# Mutating a minibinder against a cyanobacterial methyltransferase, step by step

The target is a class I SAM-dependent methyltransferase from Cyanophyceae; the sequence shown may be one domain of it.

Target sequence: MQRKWLFKWNKPKKVLWYSESEFDEVWKNRIAVMASYINISGTVADFGCGLMWLEPLLKPENSYLPIDYISRDSRTLVINLNVDLIPEINAEIAFLSGVLEYVEDVNNFICQLINRNFKKIILSYCTLEKFSNLNGRISLNWISHKSIFEILYLFSSKYNLVNIDDVNGNTIFVFDQKNV

Starting minibinder sequence: REDFETILEKLEVVFEQFKNLKNNPGGNRRSARKILKFLRELFERLMEEFKEIMKKKKDDDDGDGDDDDDEVEEAFEFLEELMEELEEAYKEYK

Folding the sequences together gives this model.
């Protein structure tokens, strides 16, 4: 159920991800589809975890590590993806639902991410193929504007694409680490 | 976007992802078919960009460049071979 409060004709407001109303429950379906691709045991690092909608979907063989730029609870590893370097993270799976759109230097972030030795990376991204209107993308506070090819290219040195999907205009990429 | 070297780099990435899919059929035929479909669509768009680059070079009064002509011809042959491999793989996963 979506309730529209009385908003006037205005520019999109800055979103800080503090309140529950800033999170769209439609994203739960995307997260559920993405979670279905978790097929190995181990800790799942949930980048930009928000309201932690992934956690209840995990199987017993998966532990949960919430990551966000603010503390969501006492477990949260606080990382600002636009400022901080990605530290060494003790996890087997990286999960990024609706995150890359808000990363200013996506190339550098992905370069760091692929060097952290996750066995599997599952991410969603609204590519330019799915939504090419730059003003529309900027009105959603999206900072990065990448094609499906550009995303594939950035992971290709260390990862193989093993699945691809589409949920509500978001491309889901499933990457497995190359055997080395 | 019209940089010939950039198009070749993109094609190499598409080819490597295709080789990985071909060598690792996995247990999920739908996944393989979806990946092949996306790679084929991406490849076709790259082919159109390549054709536009070739058209611009022929329209220039400078004539053909030296090293660039060899790379363009090599890219065309690579694209034709990759297209054949993608078509064969797509038939297997139908």
């Amino acid at each position: 159920m979506q309730r529209k409060w009385l908003f006037k004709w205005n520019k999109p407001k800055k979103v800080l991800w503090y309140s529950e109303s800033e999170f769209d429950e439609v994203w739960k379906n995307r997260i559920a589809v993405m979670a279905s691709y978790i097929n190995i045991s181990g800790t799942v690092a949930d980048f930009g975890c928000g309201l932690m909608w992934l956690e209840p979907l995990l199987k017993p063989e998966n532990s949960y590590l919430p990551i966000d730029y603010i503390s969501r609870d006492s477990r949260t590893l606080v990382i600002n993806l636009n400022v901080d370097l990605i530290p060494e993270i003790n996890a087997e799976i990286a999960f990024l639902s609706g995150v890359l759109e808000y990363v200013e230097d996506v190339n550098n972030f992905i370069c760091q991410l692929i060097n952290r030795n996750f066995k599997k990376i599952i991410l969603s991204y609204c590519t330019l193929e799915k939504f090419s209107n730059l003003n529309g993308r900027i009105s959603l506070n999206w900072i990065s504007h990448k094609s499906i090819f550009e995303i594939l290219y950035l992971f290709s040195s260390k990862y193989n694409l093993v699945n691809i999907d589409d949920v509500n205009g978001n491309t889901i990429f499933v990457f497995d680490q190359k055997n080395v | 976007r019209e940089d010939f070297e950039t198009i070749l780099e993109k094609l190499e990435v598409v080819f490597e992802q295709f080789k990985n899919l071909k060598n690792n059929p996995g247990g999920n035929r739908r996944s393989a078919r979806k990946i092949l479909k996306f790679l084929r669509e991406l490849f076709e768009r790259l082919m159109e960009e390549f054709k536009e680059i070739m058209k611009k070079k022929k329209d220039d009064d400078d004539g053909d460049g030296d090293d660039d002509d060899d790379e363009v011809e090599e890219a065309f042959e690579f694209l034709e071979e990759l297209m054949e491999e993608l078509e064969e793989a797509y038939k297997e996963y139908k």

Every structure and every binding outcome described here was computed, and no measured affinity stands behind any of them.

Step 1. The mutation was N20→V, in helix 1 of the binder. The variant was a poorer predicted binder, so the starting design remained the parent. In the parent, binder N20 hydrogen-bonded to target N160 and packed against it. With V20, the model no longer settled on a dependable placement, so no replacement contacts can be read. A likely reason is that valine's small hydrocarbon side chain cannot hydrogen-bond to the polar side chain of N160.

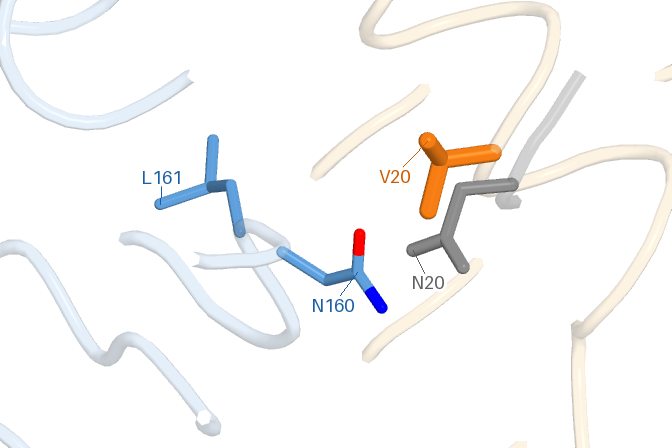
Close-up of N20→V with target residues N160 and L161; the old side chain is gray, the new one orange and the target's residues blue. Here and below, any dashes link polar atoms that lie close in one sampled model; the text counts only contacts that most of the models share.

Step 2. The mutation was I35→R, in helix 2 of the binder. Predicted affinity fell, and the parent was unchanged. I35 had packed against four consecutive target residues, L161, V162, N163 and I164, three of them hydrophobic. The arginine variant gave no trustworthy modelled pose. Placing a long, positively charged side chain against a mostly greasy strand probably cost more than it could repay.

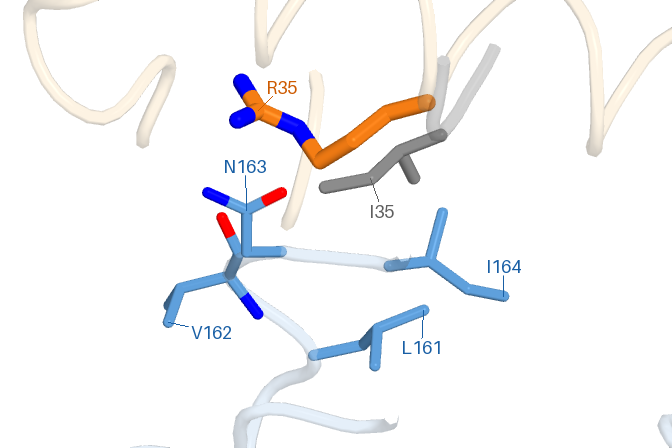
Close-up of I35→R, with the variant laid onto the earlier design's pose, beside target residues L161, V162, N163 and I164.

Step 3. The mutation was K10→E, in helix 1. It was expected to reduce affinity, and the parent was kept. K10 had lain against the aromatic ring of target F149; for E10 the prediction offered no reliable set of contacts. Glutamate is shorter than lysine and carries the opposite charge, so it probably covers F149 less well with hydrocarbon.

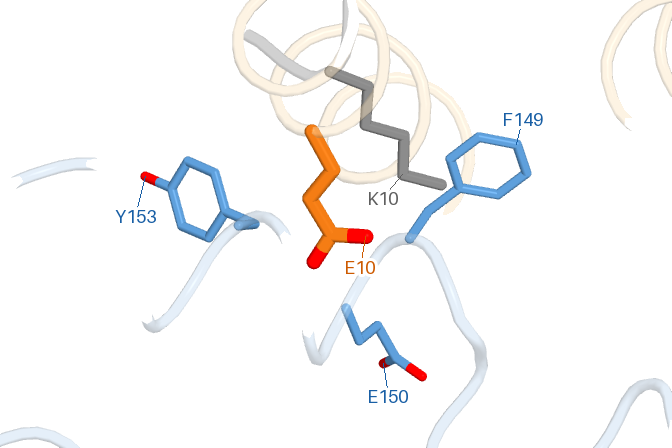
Close-up of K10→E with target residues F149, E150 and Y153.

Step 4. The mutation was F38→Y, in helix 2. Predicted affinity was essentially unchanged, and the parent stayed in place. F38 had packed on target I148 and I164. Y38 kept I148, lost I164, and picked up packing on E129 and a hydrogen bond to K130. The binder also shifted: K10 reached Y153, V14 reached L152 and Q17 packed on N160, while V13 let go of F149. Tyrosine keeps the aromatic ring and adds a polar hydroxyl, so the new polar contact may have offset the lost hydrophobic one.

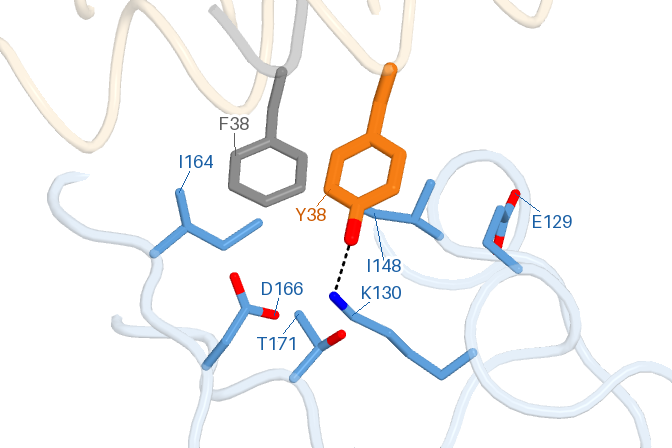
Close-up of F38→Y with target residues E129, K130, I148, I164, D166 and T171.

Step 5. The mutation was N20→W, a second substitution at the helix 1 position tested in step 1. It was predicted to bind about as well as the parent, which was retained. The hydrogen bond to target N160 disappeared, but W20 still packed on N160 and extended to V162. Nearby, V13 exchanged F149 for S156, and L46 came to rest on F149. Tryptophan, like valine, gave up the asparagine's hydrogen bond, but its much larger surface may have made up for the loss where valine's could not.

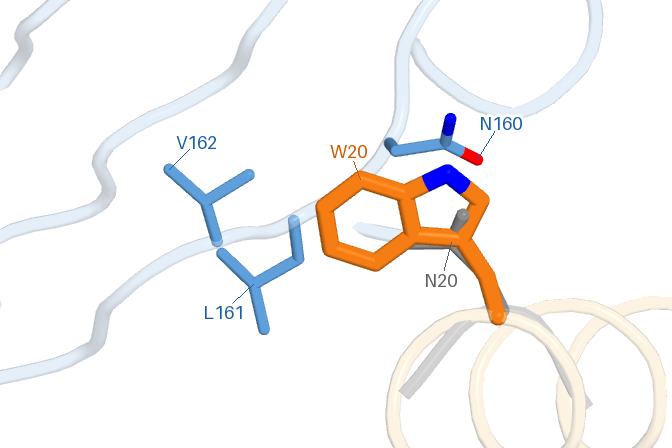
Close-up of N20→W with target residues N160, L161 and V162.

Step 6. The mutation was L79→I, in helix 3. There was no clear change in predicted affinity, and the parent was left as it was. Neither L79 nor I79 made a lasting contact with the target. The two side chains are hydrophobic isomers of equal size, so a neutral result away from the interface is unsurprising.

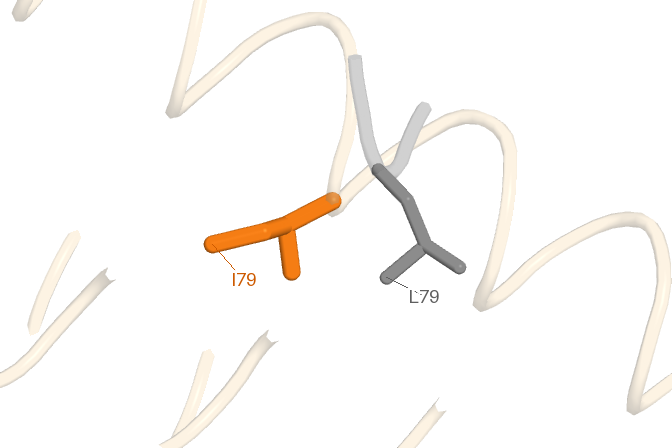
Close-up of L79→I, with the old binder laid onto the new pose; no target residue is close enough to be drawn.

Step 7. The mutation was I35→V, at the helix 2 position tested in step 2. The variant was a better predicted binder and became the new parent, carrying V35. The valine still packed on target L161, V162 and N163, though it gave up I164. Elsewhere V13 traded F149 for L152, and L46 gained F149. Valine keeps the hydrophobic character that arginine lacked, and its smaller size may fit this strand more comfortably.

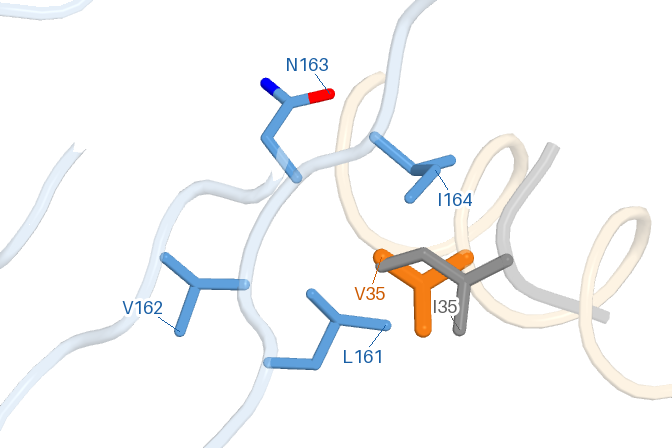
Close-up of I35→V with target residues L161, V162, N163 and I164.

Step 8. The mutation was S31→G, near the start of helix 2. Predicted affinity was lower, and the V35 parent was kept. S31 had made only marginal contact with target V162 and N163, and G31 made only marginal contact with I164. The larger differences came from a shift of the whole binder. K10 gained Y153, V14 gained L152 and Q17 gained S156, but V13 lost L152, the salt bridge from E16 to K178 broke, and so did the hydrogen bond from K34 to Y37. Glycine has no side chain to hold a polar contact and makes a helix more flexible, which may have loosened the parent's placement.

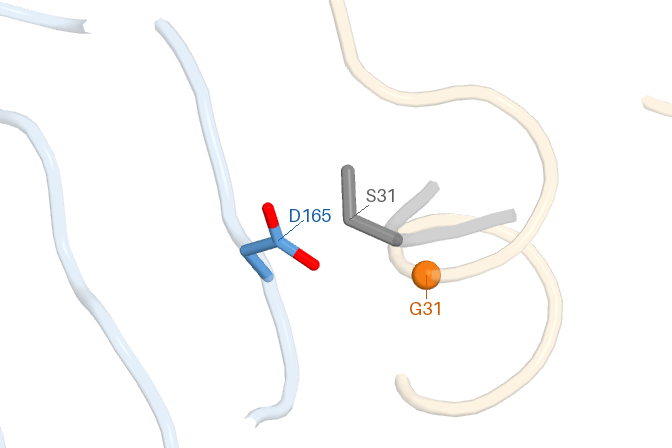
Close-up of S31→G, with the old binder laid onto the new pose, beside target residue D165.

Step 9. The mutation was F38→G, at the helix 2 position tested in step 4. It was predicted to bind worse than the parent, which did not change. In the V35 parent, F38 packed on target I148, L152, L161 and I164; G38 merely grazed F149. The pose moved, again at the expense of the contact from V13 to L152, the E16 salt bridge to K178 and the K34 hydrogen bond to Y37, although K10 gained Y153 and Q17 gained S156 and N160. Removing the whole aromatic side chain probably left a hydrophobic patch uncovered, whereas tyrosine had kept a ring there.

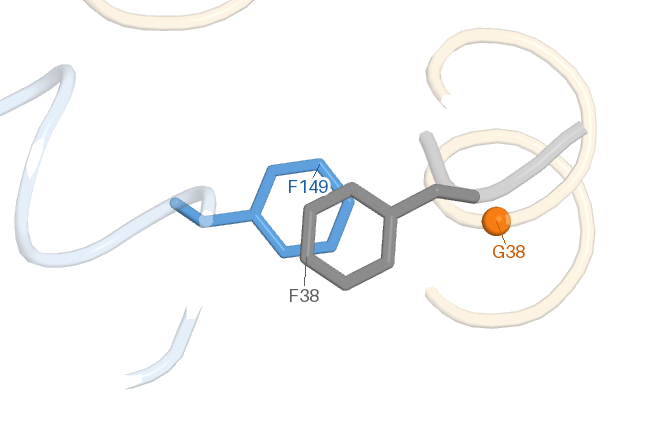
Close-up of F38→G, with the old binder laid onto the new pose, beside target residue F149.

Step 10. The mutation was E9→F, in helix 1. Predicted affinity rose, and the parent now carried V35 and F9. In the previous parent, E9 had no steady contact with the target. F9 packed on target Y153. An aromatic ring offers another aromatic ring a far better hydrophobic partner than a charged carboxylate does, which plausibly accounts for the gain.

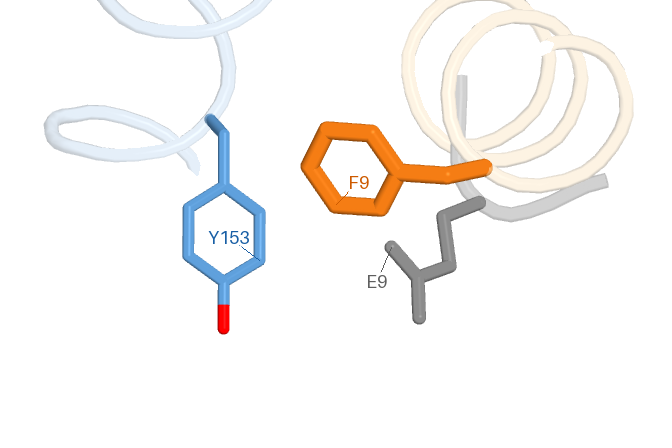
Close-up of E9→F with target residue Y153.

Step 11. The mutation was V13→L, in helix 1. The result was a poorer predicted binder, and the parent was retained. Both V13 and L13 packed on target F149, L152 and Y153, and the variant even gained a salt bridge between K34 and target D165. The contact pattern therefore does not explain the drop; leucine's extra bulk may simply fit less well in this spot.

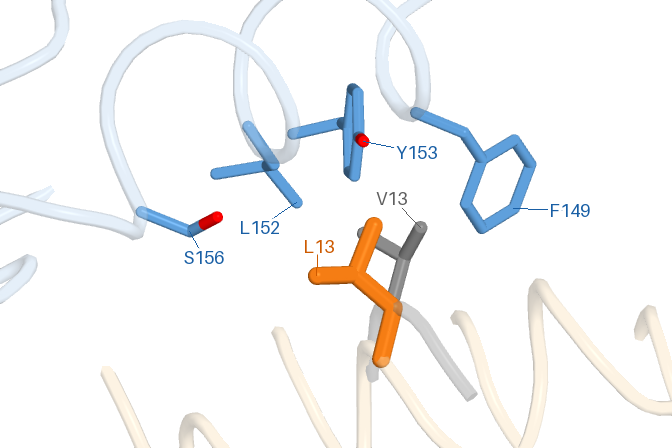
Close-up of V13→L with target residues F149, L152, Y153 and S156.

Step 12. The mutation was M47→K, in helix 2. It was expected to enhance affinity, and the parent now carried V35, F9 and K47. Neither M47 nor K47 steadily touched the target. The one recorded difference was that the neighboring R45 now packed on target E129. That is a thin basis for an explanation, and the contacts leave the improvement largely unaccounted for.

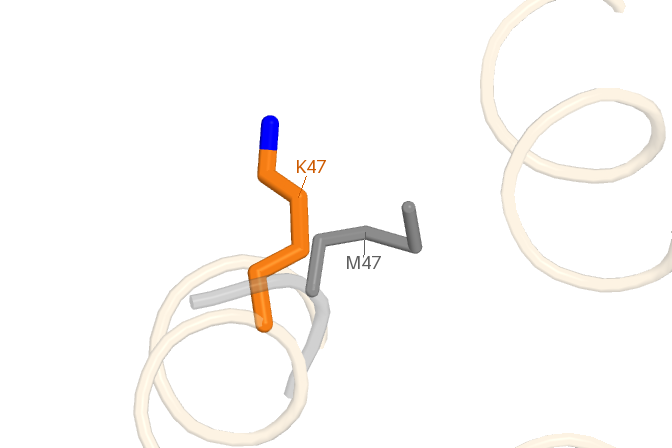
Close-up of M47→K; no target residue is close enough to be drawn.

Step 13. The mutation was V13→M, at the helix 1 position tested in step 11. Predicted affinity fell sharply, and the parent stayed the same. V13 had touched target F149, L152 and Y153, but M13 kept only Y153. V14 also lost F149, and the E16 salt bridge to K178 was gone; a hydrogen bond from S31 to N163 was the sole gain. Methionine is longer and more flexible than valine, so it may have fitted poorly among these side chains, in line with the weaker result for leucine.

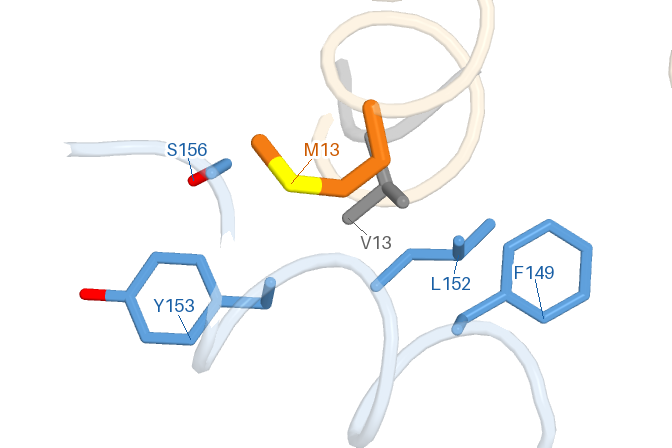
Close-up of V13→M with target residues F149, L152, Y153 and S156.

Step 14. The mutation was N24→R, in the loop after helix 1. The variant was a much poorer predicted binder, and the parent was kept. N24 had made no steady contact, while R24 packed on target V162 and formed a salt bridge with D176. Yet the binder shifted: F9 lost Y153, and V13 lost both F149 and L152, against gains by K10 on Y153 and by V14 on L152 and Y153. The new charge pair apparently did not repay the disturbed hydrophobic packing.

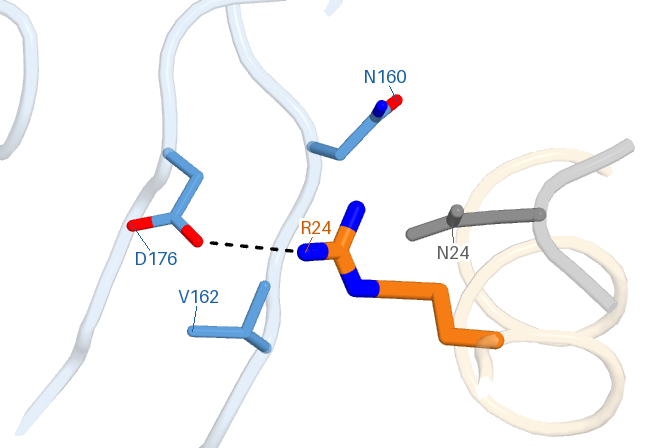
Close-up of N24→R with target residues N160, V162 and D176.

Step 15. The mutation was R45→L, in helix 2. Predicted affinity held level, and the parent was not replaced. R45 had packed on target E129, whereas L45 packed on F149 instead. One plausible reading is that a hydrophobic contact with the aromatic ring stood in for the contact with the acidic residue.

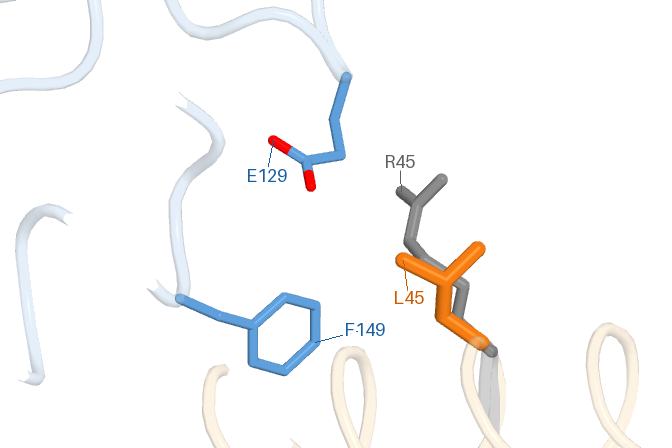
Close-up of R45→L with target residues E129 and F149.

The best design was therefore the parent from step 12, which carries E9→F/I35→V/M47→K and is predicted to bind far better than the starting design.

Final minibinder sequence: REDFETILFKLEVVFEQFKNLKNNPGGNRRSARKVLKFLRELFERLKEEFKEIMKKKKDDDDGDGDDDDDEVEEAFEFLEELMEELEEAYKEYK

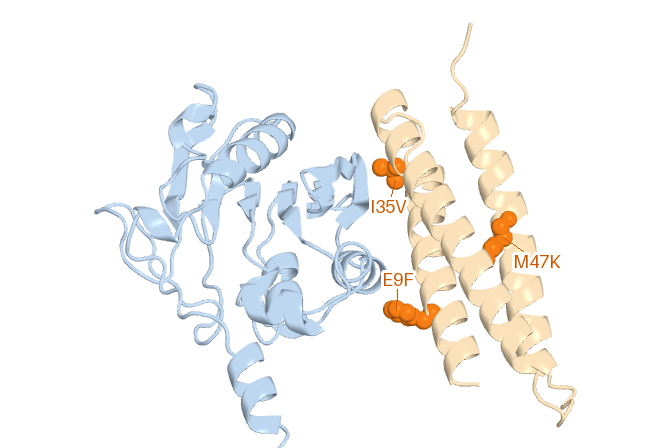
The whole final complex, with the target in pale blue, the binder in pale orange and the side chains that differ from the start shown as orange spheres.

Taken together, the predictions favor a binder that lays two helices over a largely hydrophobic, partly aromatic surface. From helix 1, position 9 favors an aromatic side chain against target Y153, and position 13 favors compact valine over leucine or methionine beside F149, L152 and Y153. Position 10 favors lysine over glutamate next to F149. Position 20, facing N160, accepts asparagine or the broad tryptophan but not small valine.

From helix 2, position 35 favors a modest hydrophobic residue along L161, V162 and N163, with valine ahead of isoleucine and arginine disfavored. Position 38 needs an aromatic ring near I148; phenylalanine and tyrosine scored alike, and glycine did worse. Position 31 favors serine over glycine, and position 45 tolerates either arginine or leucine. Lysine at position 47 is favored too, for reasons the contacts do not reveal.

Around this core, the final model shows E16 in a salt bridge with K178, and K34 hydrogen-bonding to Y37, N163 and the backbone of I164. Neither residue was itself mutated, so their importance is only suggested. The predictions advise against charge on the hydrophobic strand, extra bulk at position 13, glycine in helix 2, and a new salt bridge that comes with a shift of the helices away from their packing.